Client: The target is an anti-sigma factor antagonist from Oceanospirillales: MALELYLEEYHELAVITLEGALLASNADYLQNAVTLLLEDGYSRIVIDCEDLISMNSDGLAVLSDLVRELSSRESEGRLVLCNVSTRIRGLIHLSGLDQFLETVSGKNHAIDRVMH

The starting nanobody, numbered sequentially, is: EVQLVESGGGLVQPGGSLRLSCAASGRTALLKIMAWFRQAPGQEREFVAGINVVELETLYADSVRGRFTNSRDNSKNTLYLQMNSLRAEDTAVYYCAALRYRRNARPFDASDYDYWGQGTLVTVSS

In silico complex, binder last:
Amino acid sequence: MALELYLEEYHELAVITLEGALLASNADYLQNAVTLLLEDGYSRIVIDCEDLISMNSDGLAVLSDLVRELSSRESEGRLVLCNVSTRIRGLIHLSGLDQFLETVSGKNHAIDRVMH
Amino acid sequence: EVQLVESGGGLVQPGGSLRLSCAASGRTALLKIMAWFRQAPGQEREFVAGINVVELETLYADSVRGRFTNSRDNSKNTLYLQMNSLRAEDTAVYYCAALRYRRNARPFDASDYDYWGQGTLVTVSS
């Protein structure tokens, strides 16, 4: 199963909808797309997981790396996940990343969260 | 806002080579695919070659496979089309185009592309 990305943008904020599976084999696609967004001045990222069917520990590691990258930038970047399935929330919990990977219930809530 | 500017078109003899360039500027992080289309007189625009901006994988129309090479220089935000073994039927206006990350976008379909250059004429004639 492949990974597809869809982008919506608002000034300095980008919403990335993930579709399919986030795995080691396609994790660089997401990493590189986000890196280009940061270079264009988008400092606040929402990852919308509504269409994300599966994710493994390698995919989760990429999300963690993105959070670290955003935290190291001068613009005080933020990354928030939304519409995270029960299965993926379980993976986050088992990996010990509950407090590191910020999640909220829906896209509008996530947009509000990264702006404040 | 993305702007695309092509260059490198001209007159060349059959069997010759030509290199087209497309300079992209603006918010280019929103682009998923950059591609070349061409339009001969009386024809619809046809897909020639495309490249995924992030993964750098390329796709070619069957008519140009093996003769044309698409490449991208990220440091200059420039797409290149190296055209070798040119034939009379390659004569066309060549357009650079770019496609955003959108649902159900079809990379071979010109109508799905969001941004277009003005075109550069390639004439292959003896």

Consultant: All structures and binding outcomes here come from computation, not measurement.

Client: What happens with the binder swaps E55A, Y101P, R102S and N104R?

Consultant: Glu55, in CDR2, rests against target Tyr29. In CDR3, Tyr101 lies along target Leu5, Tyr6, Leu7 and Tyr29, with a backbone hydrogen bond to Leu7. Arg102 grazes target Tyr6, and Asn104 has no lasting partner. Predicted binding is far weaker, with no reliable placement on the target. Proline lacks both an aromatic ring and a backbone NH, making it a suspect, though the swaps are not separated.

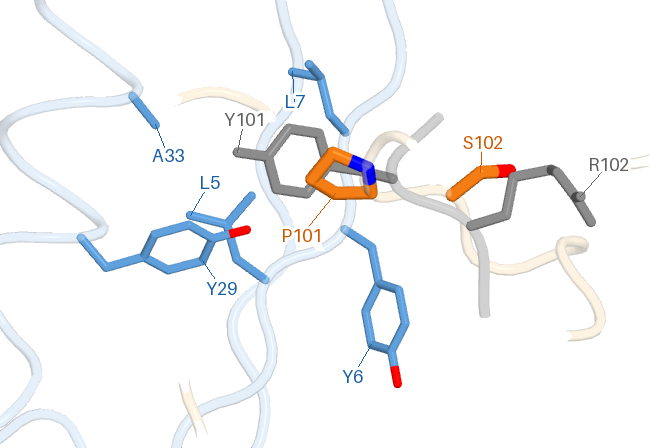
Y101P and R102S near target Leu5, Tyr6, Leu7 and Tyr29, with old side chains gray, new ones orange and target residues blue. Throughout, dashed lines are the polar contacts of just the one model drawn; the description keeps to bonds found in a majority of the models.

Client: What about A29P?

Consultant: Ala29, in CDR1, nestles against target Leu36, Leu37 and Asp40, and its backbone hydrogen-bonds to Asp40. The variant is far inferior by the score and has no dependable pose. Proline may disrupt that bond or bend the loop.

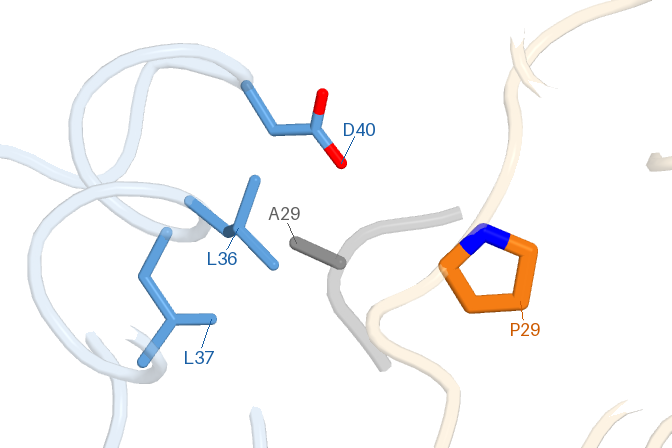
A29P overlaid on the parent's pose, beside target Leu36, Leu37 and Asp40.

Client: And G26F?

Consultant: Gly26, just before that stretch, only brushes target Asp40. The swap is predicted to diminish binding sharply, leaving the pose uncertain. So faint a contact does not explain this; the loop may need glycine's flexibility.

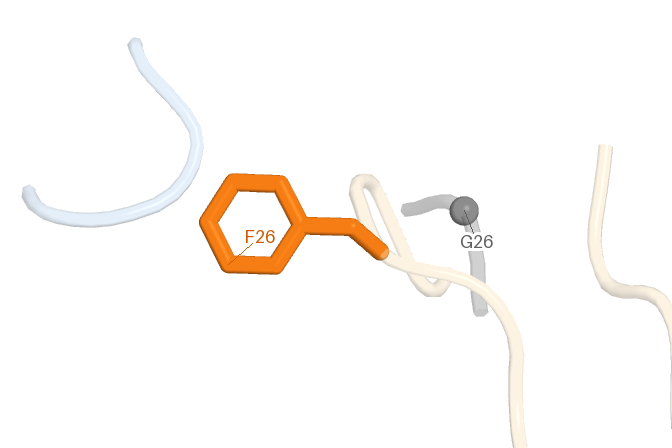
G26F overlaid on the parent's pose, with no target residue close enough to draw.

Client: How does A29F fare?

Consultant: It replaces the methyl group facing target Leu36, Leu37 and Asp40. Predicted binding is much weaker, and no trustworthy complex emerges. Leucines usually welcome hydrophobic partners, but this spot probably lacks room for a ring.

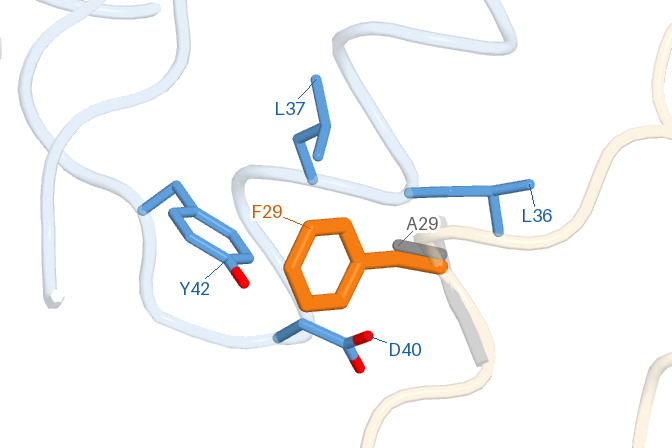
A29F overlaid on the parent's pose, near target Leu36, Leu37, Asp40 and Tyr42.

Client: What does R103T do?

Consultant: Arg103 leans on target Tyr6 and forms a salt bridge with target Asp51. The swap is predicted to diminish binding greatly, with no settled pose. Short, neutral threonine presumably cannot supply either the reach or the charge.

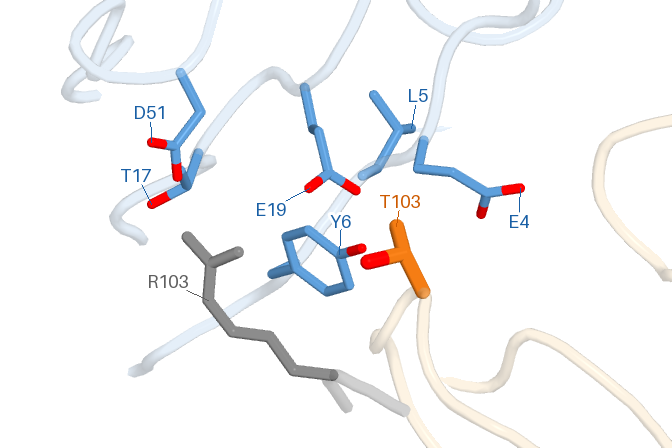
R103T overlaid on the parent's pose, near target Tyr6, Glu19 and Asp51.

Client: Suppose we combine T28N, A29F, E55M and R103K?

Consultant: Thr28 and Ala29 make backbone hydrogen bonds to target Asp40, Glu55 meets target Tyr29, and Arg103 pairs with target Asp51. This version is far inferior by the score, without a credible pose. A29F alone could account for that, so we cannot tell whether lysine can replace arginine.

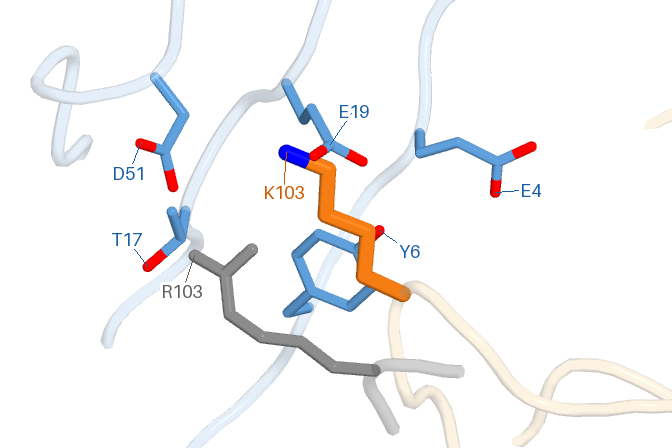
R103K overlaid on the parent's pose, near target Tyr6, Glu19 and Asp51.

Client: What about L30M, E55A, Y101F and R102K?

Consultant: Leu30 touches target Glu9, Glu55 meets target Tyr29, Tyr101 follows the Leu5 to Leu7 strand, and Arg102 skims target Tyr6. Predicted binding is stronger, and this becomes the parent sequence. Met30 reaches target Leu7, Glu9, Leu37 and Tyr42. Phe101 keeps the strand contacts and backbone bond but leaves Tyr29, which still touches Ala55 and gains a hydrogen bond from binder Asn52. Lys102 stays marginal. Flexible methionine may fill the surface better, though no swap can be credited alone.

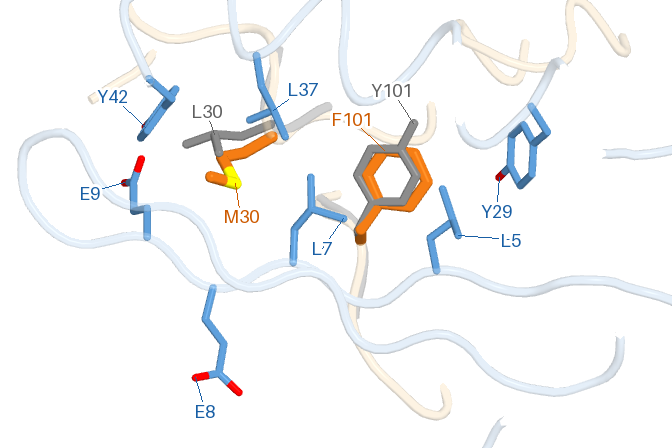
Y101F and L30M among target Leu5, Leu7, Glu9, Tyr29, Leu37 and Tyr42.

Client: What comes of N52E?

Consultant: Asn52, in CDR2, makes that hydrogen bond to target Tyr29. The variant is superior by the score and takes over as the parent sequence. Glu52 holds no steady contact with the target, so the contacts leave the gain unexplained.

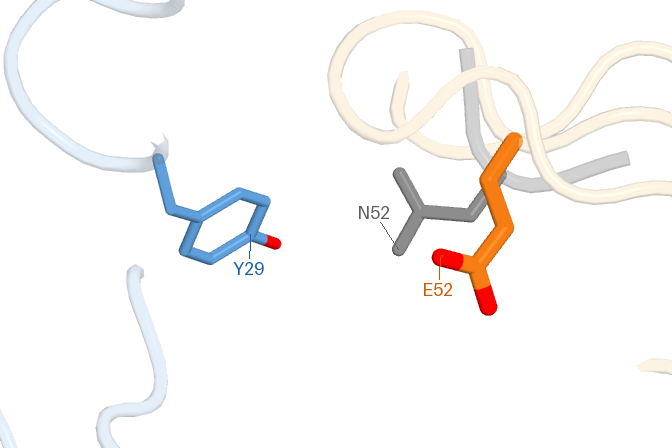
N52E near target Tyr29.

Client: And T28N, V53L, R100K and R103N together?

Consultant: Thr28 bonds through its backbone to target Asp40, while Val53 and Arg100 graze target Leu36 and Leu7, respectively. Arg103 now bridges both Glu19 and Asp51 on the target. Predicted binding is far weaker, with no convincing pose. Losing those salt bridges is a plausible cause, consistent with R103T.

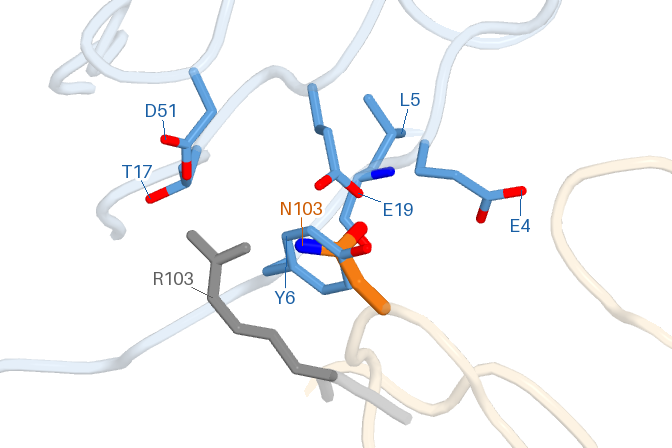
R103N overlaid on the parent's pose, near target Tyr6, Glu19 and Asp51.

Client: What if F101Y restores the hydroxyl?

Consultant: Phe101 covers target Leu5, Tyr6 and Leu7, with the backbone bond to Leu7. Predicted binding is essentially unchanged, and the parent sequence keeps phenylalanine. Tyr101 touches the same residues, though the backbone bond no longer appears. Binder Arg27 trades a salt bridge with target Glu12 for a hydrogen bond to the Asp40 backbone. The hydroxyl seems to matter little.

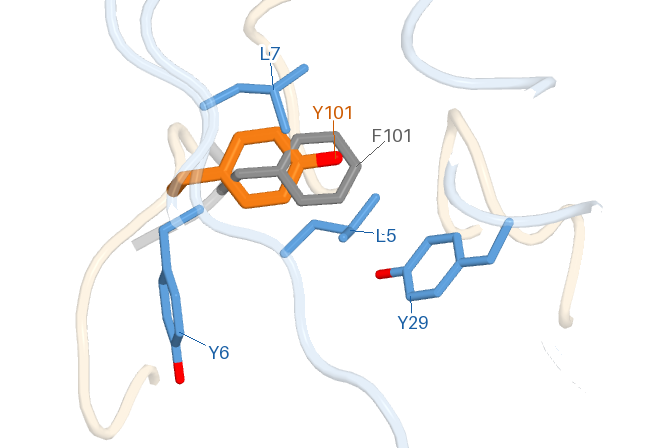
F101Y beside target Leu5, Tyr6, Leu7 and Tyr29.

Client: How about R27K, V54W, F101W and R103M?

Consultant: Arg27, in CDR1, engages target Glu12 and Tyr42, and Val54, in CDR2, sits against target Tyr29, Asn32 and Ala33. Phe101 holds the strand, and Arg103 the two acids. The set is predicted to diminish binding greatly. Trp54 spreads onto target Leu5, Leu7, Leu36 and Leu37, but Lys27 touches only Asp40, Trp101 loses Tyr6 and the backbone bond, and Met103 just grazes Tyr6. Binder Lys32 also loses its salt bridge to target Glu4. Extra hydrophobic contact apparently cannot repay those losses.

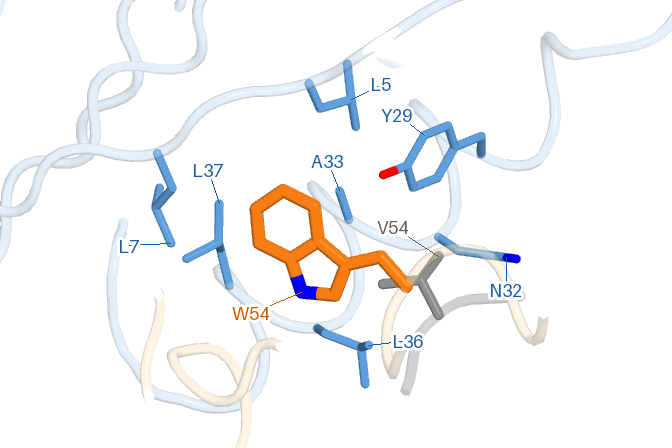
V54W amid target Leu5, Leu7, Tyr29, Ala33, Leu36 and Leu37.

Client: Take R27L, K32R, R100Q and R103Y.

Consultant: Arg27, Lys32 and Arg103 all pair with target acids, while Arg100 skims target Leu7. The result is far inferior by the score and cannot be placed reliably. Three positive charges disappear, which probably suits this acidic surface poorly.

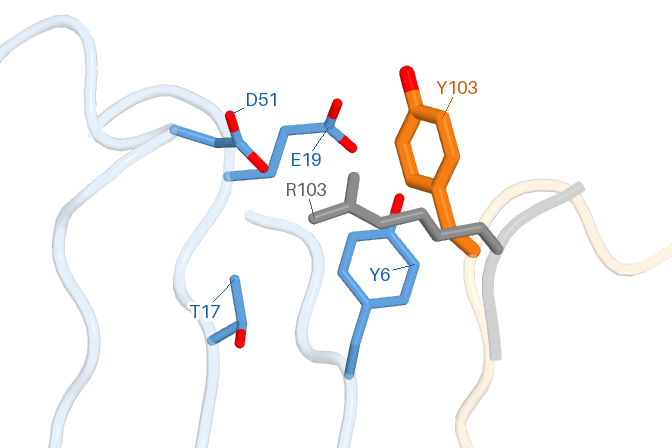
R103Y overlaid on the parent's pose, near target Tyr6, Glu19 and Asp51.

Client: And R27E by itself?

Consultant: Arg27 forms a salt bridge with target Glu12, and both rests on and hydrogen-bonds to target Tyr42. Predicted binding is much weaker, with the pose unresolved. Glutamate likely gives up those interactions and is repelled by the nearby acids.

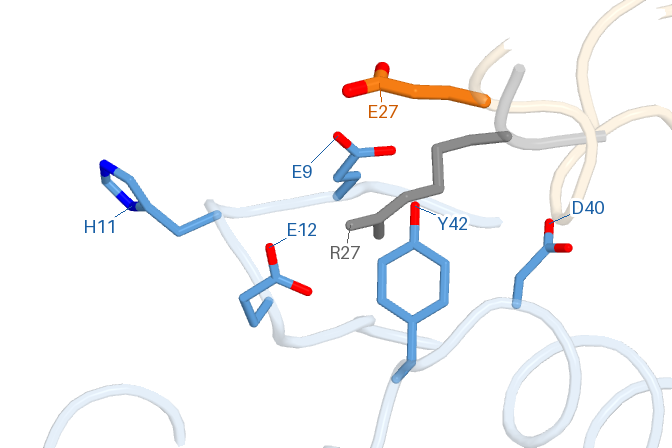
R27E overlaid on the parent's pose, near target Glu9, Glu12, Asp40 and Tyr42.

Client: What about G26N, R27F, T28S and R100N?

Consultant: Gly26 brushes target Asp40, Thr28 bonds to it, Arg27 holds target Glu12 and Tyr42, and Arg100 grazes target Leu7. This step is predicted to diminish binding steeply and yields no firm pose. Losing Arg27 or Gly26 could be responsible, judging from the single swaps.

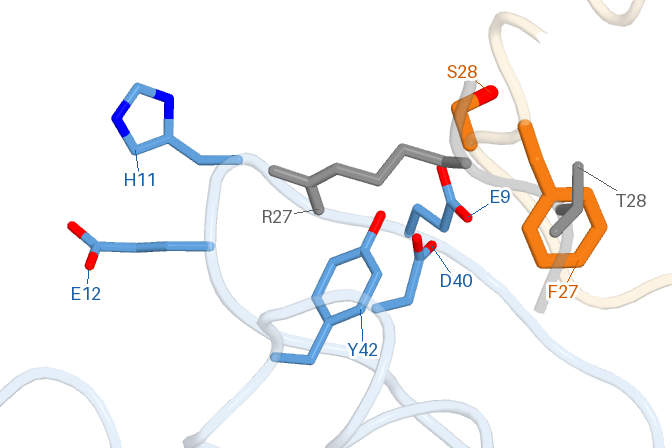
R27F and T28S near target Glu9, Glu12, Asp40 and Tyr42.

Client: How does V53A turn out?

Consultant: Val53, in CDR2, makes only glancing contact with target Leu36. The swap is predicted to boost binding and enters the parent sequence. Ala53 remains peripheral, but binder Glu52 now lies against target Tyr29 and hydrogen-bonds to it. The smaller side chain may let the loop settle closer.

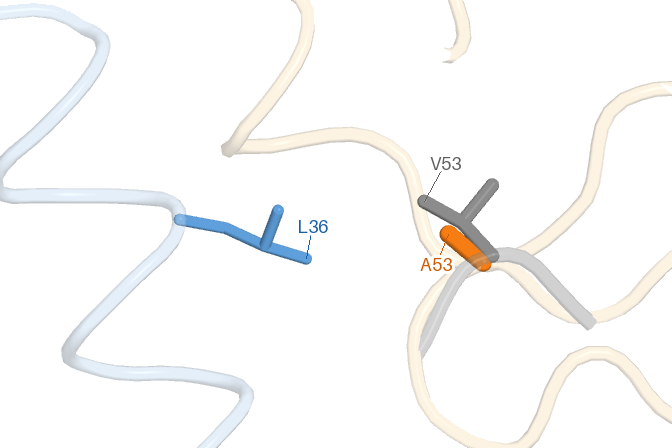
V53A beside target Leu36.

Client: And G26E, M30G, R100N and F101W?

Consultant: Gly26 skims target Asp40, and Arg100 skims target Leu7 to Glu9. Met30 contacts target Leu7, Glu8, Glu9, Ala14 and Tyr42, while Phe101 lines the strand. Predicted binding is far weaker. Gly30 has only a backbone bond to Glu9, and Glu26 and Asn100 find no stable partners. Trp101 stays on the strand without the Leu7 bond, and Thr28 loses its Asp40 bond. Removing methionine's packing probably contributes.

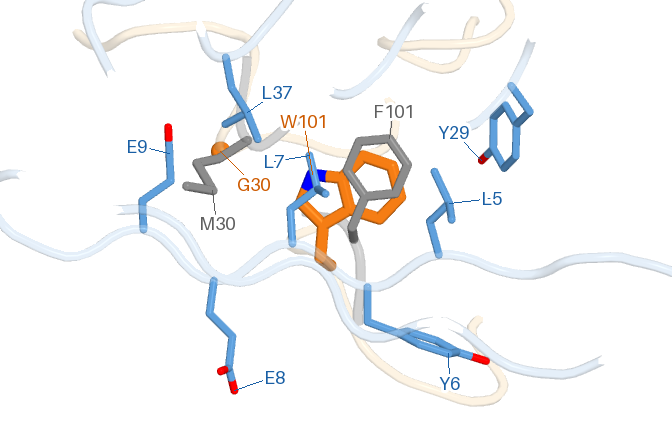
F101W and M30G near target Leu5, Tyr6, Leu7, Glu9 and Leu37.

Client: What of A29V, K32A, F101N and R103N?

Consultant: Ala29 fits against target Leu36, Leu37 and Asp40, Lys32 pairs with target Glu4, Phe101 covers the strand, and Arg103 bridges target Glu19 and Asp51. The variant is far inferior by the score, with no dependable pose. Four apparent anchors change together, so their shares are unknown.

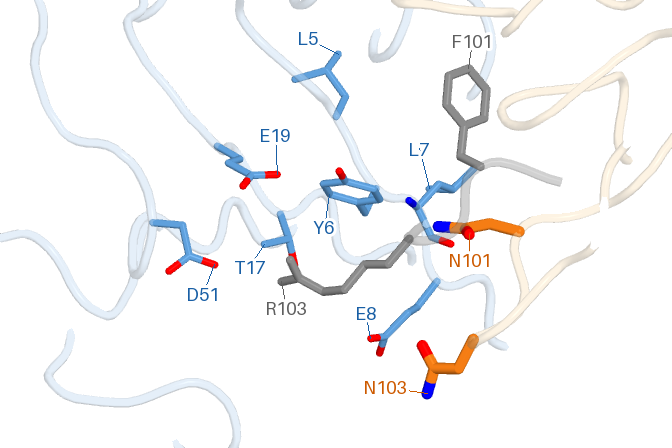
F101N and R103N near target Leu5, Tyr6, Leu7, Glu19 and Asp51.

Client: What does A29P do in the current parent sequence?

Consultant: Ala29 still touches target Leu36 and Leu37 and bonds to Asp40. Predicted binding is again far weaker, and the placement unreliable. The gains elsewhere apparently cannot offset proline's constraint on this backbone.

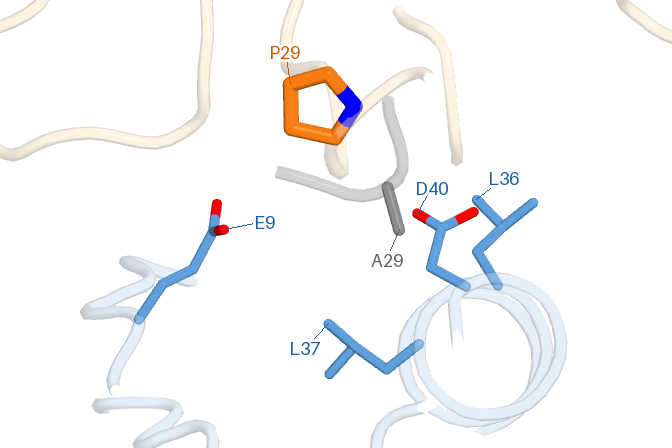
A29P beside target Glu9, Leu36, Leu37 and Asp40.

Client: Which design is best overall?

Consultant: The one carrying L30M, N52E, V53A, E55A, Y101F and R102K, which has a confidently modelled interface and far stronger predicted binding than the start: EVQLVESGGGLVQPGGSLRLSCAASGRTAMLKIMAWFRQAPGQEREFVAGIEAVALETLYADSVRGRFTNSRDNSKNTLYLQMNSLRAEDTAVYYCAALRFKRNARPFDASDYDYWGQGTLVTVSS

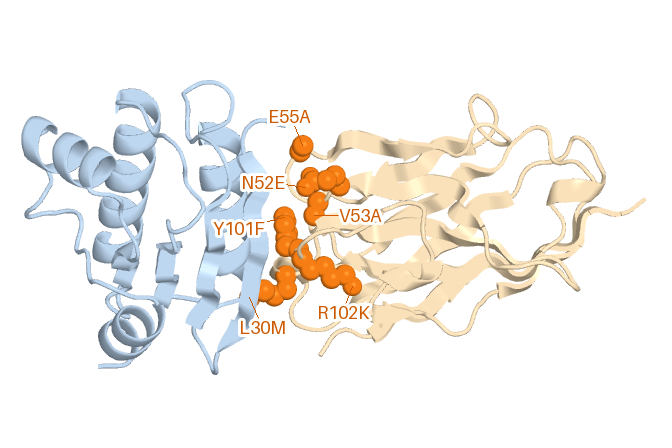
The final complex, with the target pale blue, the binder pale orange and side chains that differ from the start as orange spheres.

Client: So what does this target want?

Consultant: The predictions favor positive side chains facing its acids: Arg27 by target Glu9 or Glu12 and Tyr42, Lys32 by Glu4, and Arg103 by Tyr6, Glu19 and Asp51. Single swaps support both arginines, while Lys32 changes only in groups.

They also favor phenylalanine or tyrosine at binder position 101, along the target's Leu5 to Leu7 strand, and methionine at 30, reaching toward Tyr42. Small Ala29 suits the target's Leu36 and Leu37, with the backbones of binder residues 28 and 29 bonding to Asp40. In CDR2, Glu52, Val54 and Ala55 gather around target Tyr29, with alanine preferred to valine at 53.

They disfavor proline or a bulky ring at binder position 29, phenylalanine in place of Gly26, an acid at 27, and loss of the long, charged side chain at 103.